Researcher: The target is an MmcQ/YjbR family DNA-binding protein.

Target sequence: MTTREEALAYCLTFPNVYQDAPFHDDNWQLARYKKNKKTFALVYERGGSIWVNVKVAPEWRDFWRQTYEAVIPGWHQNKEHWNTIILDGSVPENDIKRMIAESYDLIVGKAARKTVRKTKKIVQD

Starting minibinder sequence: QEMSPAELEAYARSSMEKLKTQFEDNGDPPDEKNHVGMALDVPGVAPSQRAEMVRLLREIFKELVQ

Computed backbone of the complex, before any changes:
């Protein structure tokens, strides 16, 4: 996953999600949850790559930053609760998808997702 | 390409108001550096007007967040 189109397409697979471009141009594209208007992914071009800002739980924030050089503190965001994923090809697609899904879970509330628990097979393997 | 002084101020104000709303919707506290930085990453301001845009954004942030 390296393109704006790939990242946005995945964001739009989640329930009750819409794309919004609230600024005067099309660079910053936001994936937002319809029921509360919260943004869980901001997709934009910077430095010749697509960048994705995602909300992150404190217990996973440093893990992702330590695992990938392309995962940095949230660009122009609160550094405690946001990470930025640089889609330069160095981060595996499954991990990009996981970080986006985790951001979505945080925005919609864990209680709504808590009843469908699954073992994180990749993390345990 | 270049905006008039009035157009540039209106553009800066509109950008800052939208950013303030987006951050509030997510429950994020206002932060001048983050708001100004994100508003500047939005293309639409001629390079010759970037310094004036930065100055306007800082002034408007202080006005809107007080």
């Amino acid at each position: 996953m390296t393109t704006r189109e790939e990242a946005l397409a995945y964001c739009l697979t989640f329930p009750n999600v819409y794309q919004d471009a609230p600024f005067h141009d099309d660079n910053w594209q936001l994936a937002r949850y319809k029921k509360n208007k919260k943004t869980f992914a901001l997709v934009y071009e910077r430095g010749g790559s697509i960048w994705v800002n995602v909300k992150v739980a404190p217990e996973w924030r440093d893990f992702w930053r330590q695992t990938y050089e392309a995962v940095i503190p949230g660009w122009h965001q609160n550094k405690e609760h946001w990470n930025t994923i640089i889609l330069d090809g160095s981060v595996p697609e499954n991990d990009i998808k996981r970080m986006i899904a985790e951001s979505y879970d945080l925005i919609v509330g864990k209680a709504a997702r808590k009843t469908v628990r699954k073992t994180k097979k990749i993390v345990q393997d | 390409q270049e905006m008039s002084p009035a157009e540039l101020e209106a553009y800066a104000r509109s950008s800052m108001e939208k950013l303030k709303t987006q951050f509030e919707d997510n429950g994020d506290p206002p932060d001048e550096k983050n708001h100004v930085g994100m508003a500047l990453d939005v293309p639409g301001v001629a390079p010759s007007q970037r310094a004036e845009m930065v100055r306007l954004l800082r002034e408007i942030f202080k006005e809107l967040v007080q």

Modeller: All structures and binding effects here are computed, not measured, and each verdict reflects how a predicted interface is rated.

Researcher: Does P29N/G37Y weaken binding?

Modeller: Yes, it is predicted to. In the starting binder, loop residue Pro29 grazes target Asn78, and Gly37 in helix 2 makes a backbone hydrogen bond to target His76. This candidate cannot be placed reliably on the target, so its contacts offer no explanation, and neither substitution can be blamed alone. The start remains the incumbent.

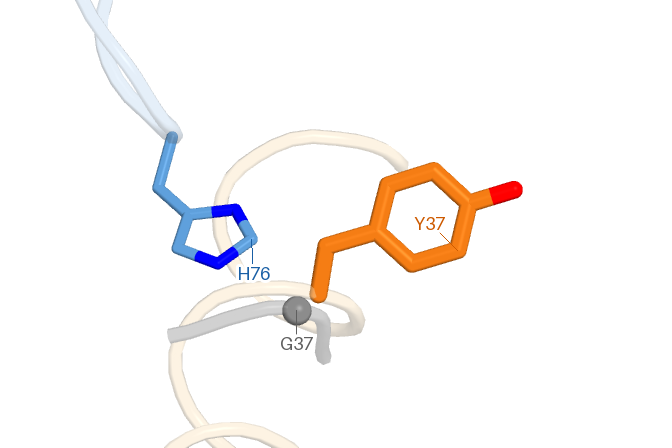
G37Y beside target His76, with the old side chain in gray, the new one in orange and the target in blue. Each close-up shows one of several predicted models, with close polar atoms joined by dashes; only those that persist from model to model count as bonds in the text.

Researcher: Describe the change in predicted affinity from K18Y/D41K.

Modeller: Predicted affinity falls. Binder Lys18, in helix 1, hydrogen-bonds to the target's Pro22 backbone and rests against its Phe23. Binder Asp41, in helix 2, forms a salt bridge with target Arg46, hydrogen-bonds to Trp75 and His76, and touches Trp28. A lysine there could repel Arg46, but the candidate has no dependable pose and the two effects cannot be separated.

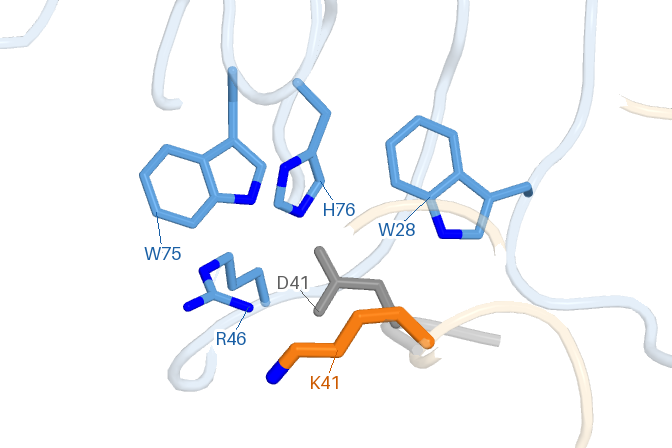
D41K laid onto the earlier pose, with target Trp28, Arg46, Trp75 and His76.

Researcher: Where does Y11W/P43R stand relative to the incumbent?

Modeller: About level in predicted binding, so it is not kept. Either aromatic ring at position 11 in helix 1 lies against target His24. In the binder's loop, Arg43 keeps proline's contact with target Asp25 and adds a backbone hydrogen bond to it, without evident benefit.

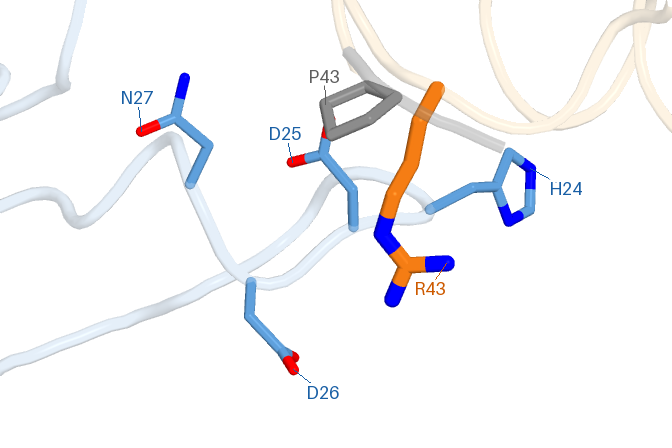
P43R with target His24, Asp25, Asp26 and Asn27.

Researcher: Up, down or flat: how does Q22L affect binding?

Modeller: Up, in the prediction. Binder Gln22, in helix 1, touches target Leu30 and hydrogen-bonds to Thr39. Leucine gives up the bond and keeps the Leu30 contact, suggesting that a nonpolar side chain suits this spot on the target's strand better. Q22L is carried forward.

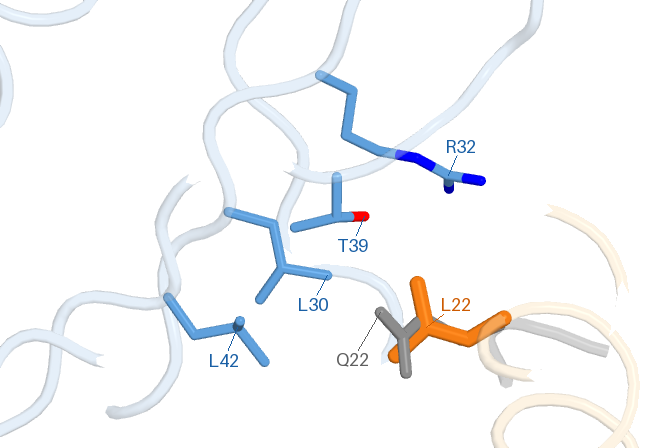
Q22L with target Leu30, Arg32, Thr39 and Leu42.

Researcher: Is binding lost with G37L?

Modeller: Yes, predicted binding declines. Leucine leans on target His76 in place of glycine's backbone hydrogen bond, and neighbouring binder Met38 loses contact with target Leu42. The added bulk probably keeps helix 2 from settling closely.

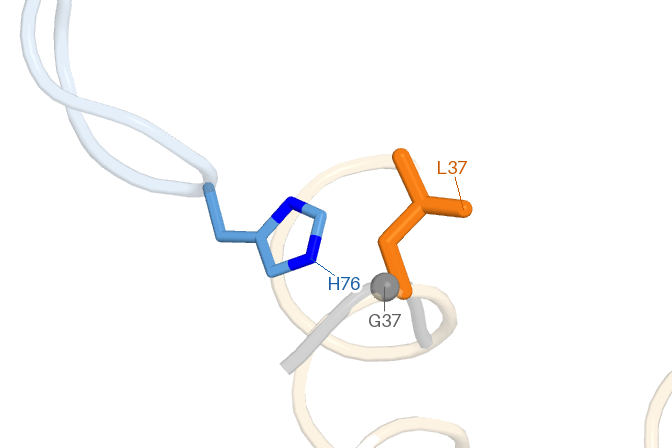
G37L beside target His76.

Researcher: Is binding worse or better with S14T?

Modeller: Neither; it is modelled as about unchanged. Binder Ser14, in helix 1, hydrogen-bonds to target His24, whereas threonine simply nestles against it. The trade appears even, and serine stays.

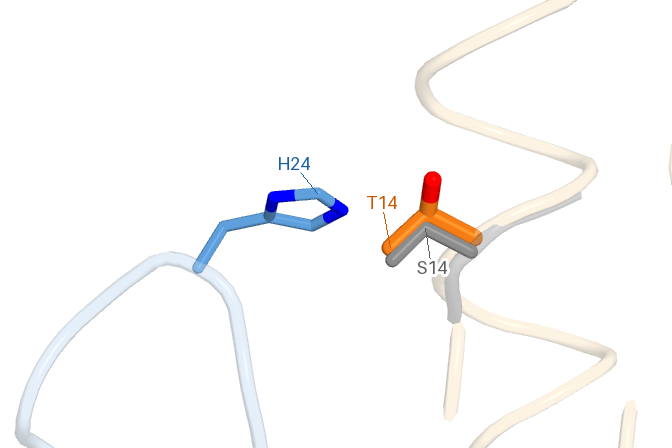
S14T beside target His24.

Researcher: Does P43W weaken binding?

Modeller: No, predicted binding looks unaffected. Binder Pro43 touches target Asp25 and Asn27, while tryptophan reaches Phe23 and His24. Binder Leu22 also gains contact with target Phe23, but binder Met38 parts from target Leu42. The large ring brings no net advantage and is not kept.

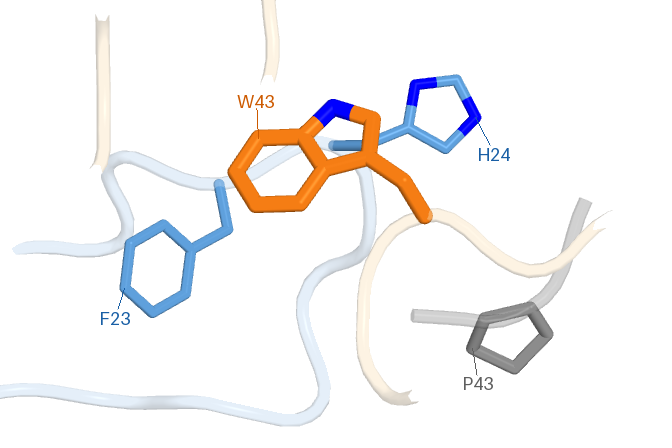
P43W with target Phe23 and His24, the old binder laid onto the new pose.

Researcher: What happens to predicted affinity with D41Q?

Modeller: It falls. Glutamine lies against target Trp28 and Trp75 but lacks aspartate's salt bridge to Arg46 and hydrogen bonds to Trp75 and His76. Although binder Leu22 picks up target Phe23, a neutral amide seems a poor replacement for the carboxylate.

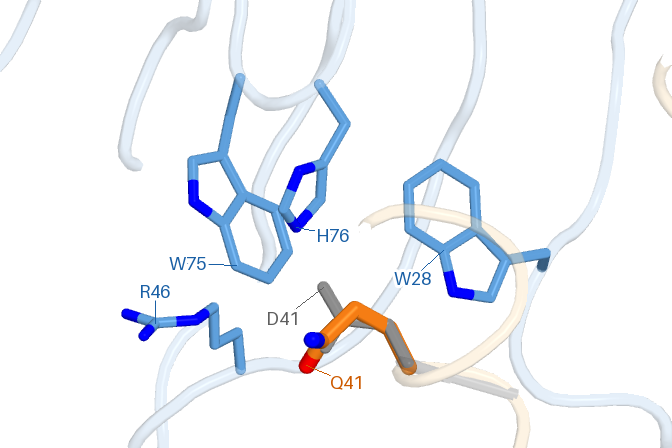
D41Q with target Trp28, Arg46, Trp75 and His76.

Researcher: Where does D41W stand against the incumbent?

Modeller: Behind it in predicted binding. Tryptophan presses against target Arg46 and Trp75, but the salt bridge and hydrogen bonds are gone. Aromatic surface apparently cannot make up for them.

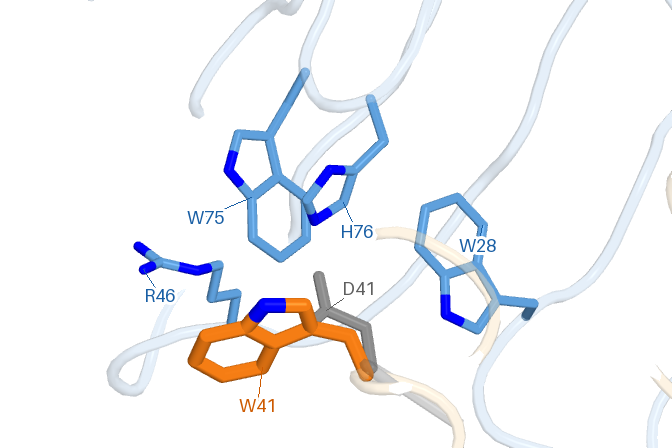
D41W with target Trp28, Arg46, Trp75 and His76.

Researcher: Up, down or flat for L19V/V42T?

Modeller: Up, by a large predicted margin. In helix 1, the smaller Val19 keeps leucine's contact with target Phe23. In helix 2, Thr42 also retains target Phe23 and exchanges Asp25 for Trp28. Binder Lys18 stops resting on target Pro22, and binder Met38 leaves target Leu42. Threonine adds a hydroxyl to a valine-like shape, which may suit this partly polar patch, but the contacts do not readily explain so large a gain. Neither substitution is tested alone, and both join the incumbent.

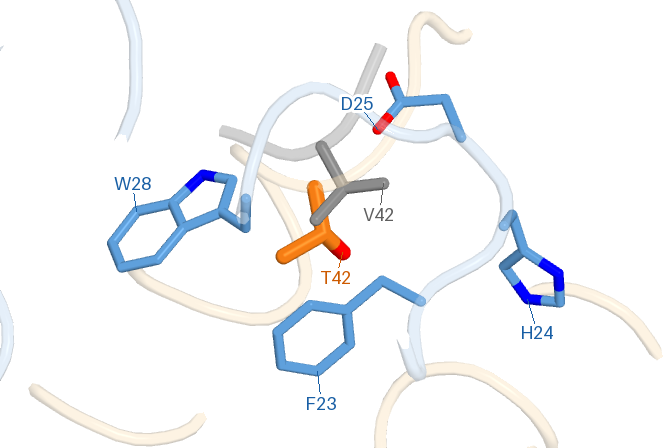
V42T with target Phe23, His24, Asp25 and Trp28.

Researcher: Is binding lost with P43G?

Modeller: No, a gain is predicted. Binder Pro43 now sits against target His24, whereas glycine only brushes His24 and Asp25. Next door, binder Thr42 gains a backbone-to-backbone hydrogen bond with target Asp25, which glycine's flexibility may permit. Binder Val19 and Leu22 ease away from target Phe23 and Leu30 respectively, yet this candidate becomes the incumbent.

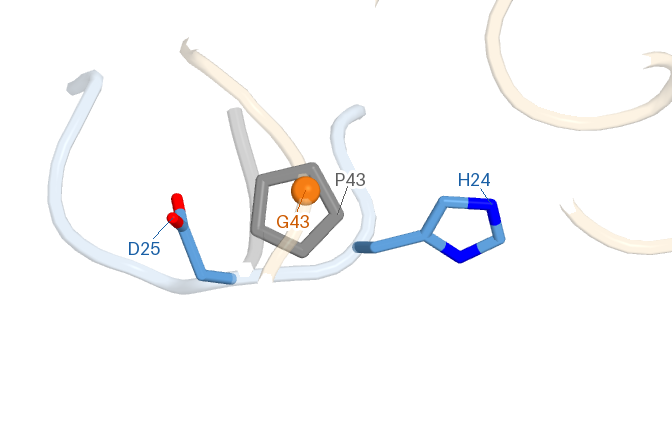
P43G with target His24 and Asp25.

Researcher: Is binding worse or better with S14Q?

Modeller: Neither, by the prediction, so serine stays. Glutamine touches target His24 without serine's hydrogen bond. That histidine also loses contact with binder Lys18 and gains a backbone-to-backbone bond with binder Thr42, changes that may roughly cancel.

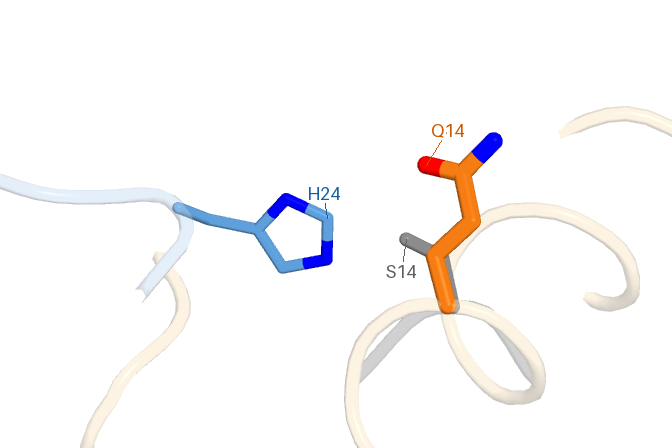
S14Q beside target His24.

Researcher: Does G37L/D41M weaken binding?

Modeller: Yes, predicted binding is far weaker. Both new side chains lie against target His76, but the binder forfeits Gly37's backbone bond to it, along with Asp41's salt bridge and hydrogen bonds. G37L is already unfavorable alone in an earlier incumbent, and removing the carboxylate probably compounds the cost.

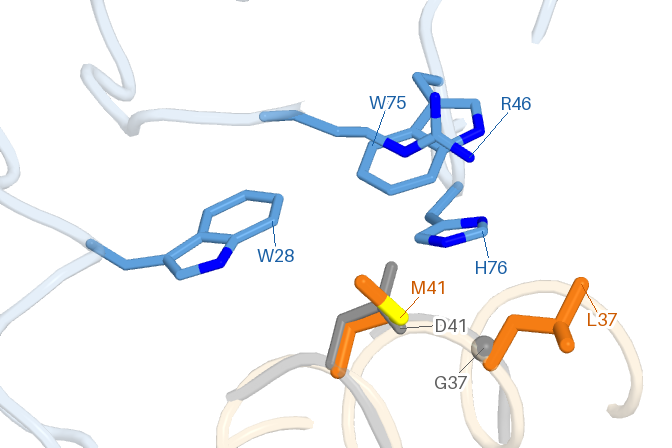
G37L/D41M with target Trp28, Arg46, Trp75 and His76.

Researcher: Describe the change in predicted affinity from N26Y.

Modeller: Predicted affinity falls steeply. Binder Asn26, in helix 1, fits against target Lys38 and Thr39 and hydrogen-bonds to the Thr39 backbone. Tyrosine still touches Thr39, reaches target Trp82 and bonds to Gln77 instead. The short amide's fit to the target's backbone seems worth much more than these new contacts. Binder Lys18 also slips off target His24.

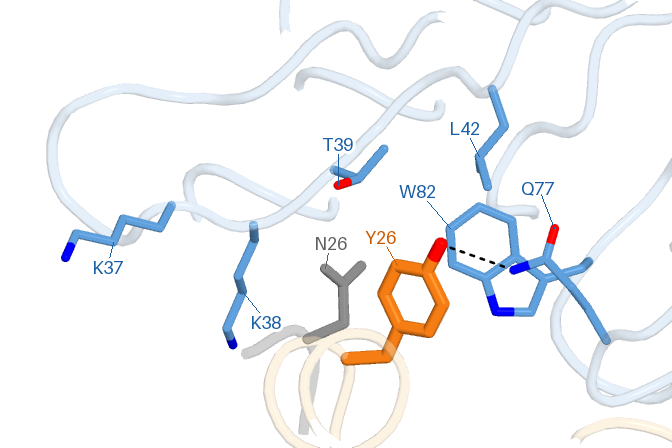
N26Y with target Lys38, Thr39, Gln77 and Trp82.

Researcher: Where does N26Q/D41L stand relative to the incumbent?

Modeller: Far behind in predicted binding. Binder Gln26, one methylene longer than asparagine, meets target Trp82 instead of Lys38 and Thr39. Binder Leu41 touches target Trp75 and His76 without aspartate's polar bonds. Binder Gly37 also loses its bond to His76, and binder Ser14 and Lys18 let go of target His24. With both sites disturbed, the cost cannot be apportioned.

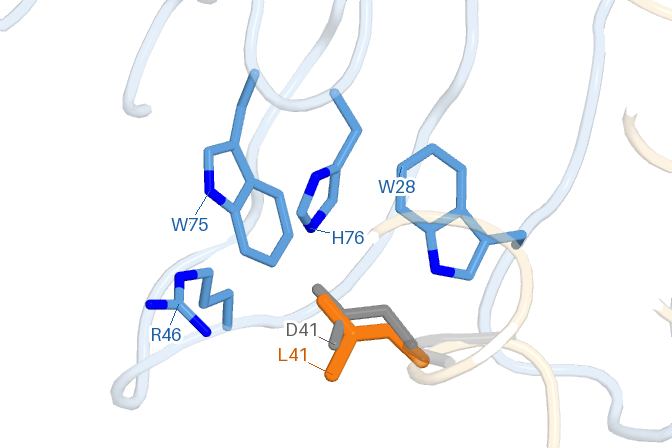
D41L with target Trp28, Arg46, Trp75 and His76.

Researcher: Up, down or flat with D28P?

Modeller: Sharply down, as modelled. Binder Asp28, in a loop, only skims target Trp82, and proline finds no stable partner. Elsewhere, target Gln77 trades binder Met38 for the binder's own Phe23, while binder Val19 and Leu22 regain their nonpolar contacts. These shifts do not explain the drop; proline may restrict the loop's shape unfavorably.

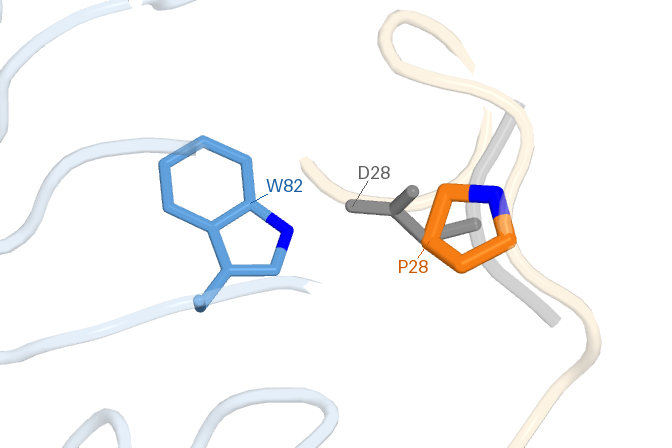
D28P beside target Trp82.

Researcher: Is binding lost with Y11L/N26P?

Modeller: Yes, predicted binding declines greatly. Binder Leu11 keeps tyrosine's contact with target His24, but Pro26 scarcely reaches target Lys38 and lacks the bond to Thr39. The salt bridge from binder Asp25 to target Arg32 disappears, as does the hydrogen bond from binder Ser15 to target His24, though binder Leu22 and Phe23 gain contacts. Proline plausibly distorts helix 1, but Y11L may contribute too.

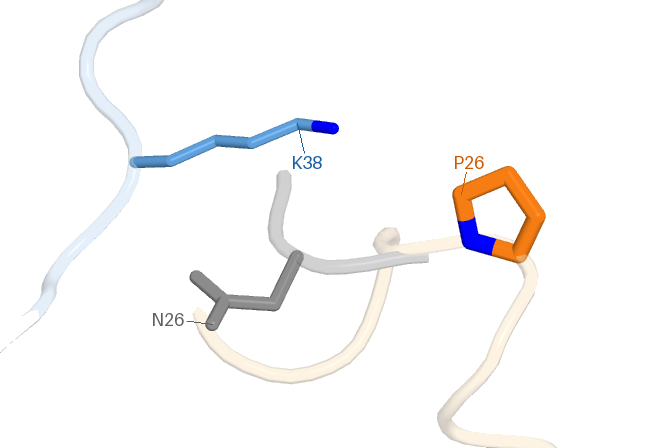
N26P beside target Lys38, the old binder laid onto the new pose.

Researcher: Is binding worse or better with M38Q?

Modeller: Much worse, by the prediction. Binder Met38, in helix 2, lies among target Trp28, His76 and Gln77. Glutamine stays against His76, making a backbone hydrogen bond to it, and bonds to target Lys79, but leaves Trp28 and Gln77. Binder Ser14 and Lys18 also lose target His24. The site seems to prefer methionine's flexible, nonpolar chain to extra polar bonds.

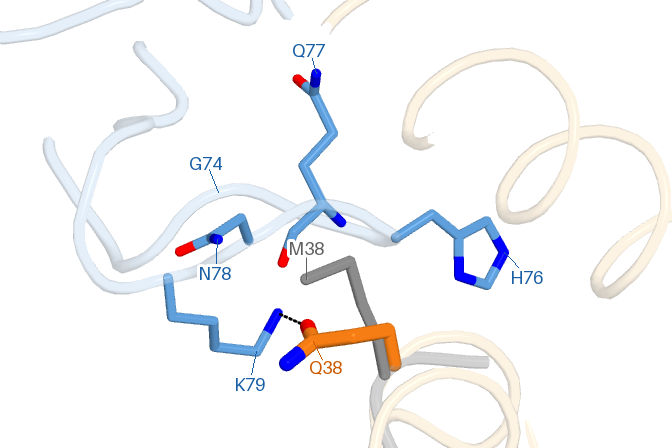
M38Q with target His76, Gln77 and Lys79, the old binder laid onto the new pose.

Researcher: Does V19N/G43A weaken binding?

Modeller: Yes, a large loss is predicted, and the binder adopts a different pose. Where binder Val19 grazes target Phe23, asparagine contacts Pro22 and Phe23 and hydrogen-bonds to Arg32. Binder Ala43 does not maintain even glycine's light touch on target His24 and Asp25. A polar group at 19 or reduced flexibility at 43 could be responsible.

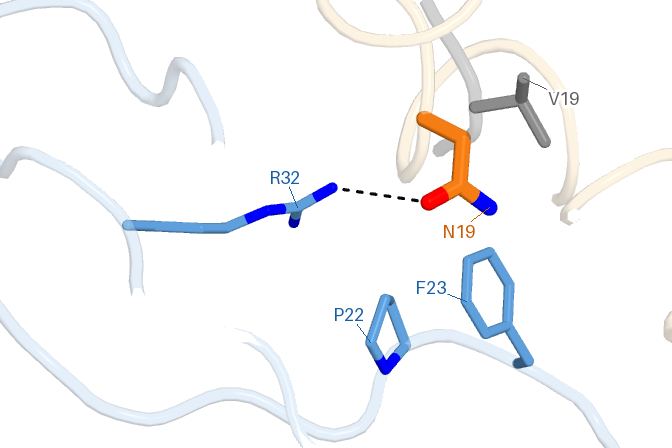
V19N with target Pro22, Phe23 and Arg32, the old binder laid onto the new pose.

Researcher: Which candidate ranks best overall?

Modeller: The incumbent carrying L19V/Q22L/V42T/P43G. It is predicted to bind far better than the start, with a confidently modelled interface.

Its sequence: QEMSPAELEAYARSSMEKVKTLFEDNGDPPDEKNHVGMALDTGGVAPSQRAEMVRLLREIFKELVQ

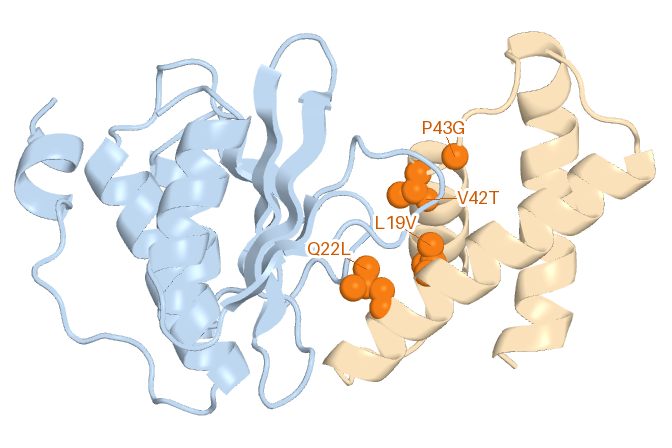
The final complex, with the target in pale blue, the binder in pale orange and side chains that differ from the start as orange spheres.

Researcher: What does this target want from a binder?

Modeller: In helix 2, the predictions favor aspartate at 41 to engage target Arg46, Trp75 and His76, glycine at 37 for a close approach to His76, and methionine at 38 against Trp28, His76 and Gln77. Binder Asn34 bonds to the target's Gln77 backbone, though no candidate varies it.

In helix 1, they favor asparagine at 26 for the target's Thr39 backbone, and leucine over glutamine at 22. Binder Asp25 pairs with target Arg32, while binder Tyr11, Ser14, Ser15 and Lys18 line the target loop from Pro22 to His24. Position 14 tolerates threonine or glutamine.

They also favor Val19 together with Thr42, the threonine meeting target Phe23, Trp28 and the Asp25 backbone, followed by glycine at 43, where larger residues show no advantage.

The predictions argue against removing the carboxylate at 41, adding bulk at 37, replacing Asn26, putting glutamine at 38 or introducing proline at 28. Across these candidates, new contacts seldom compensate for disturbing a side chain that already fits its site.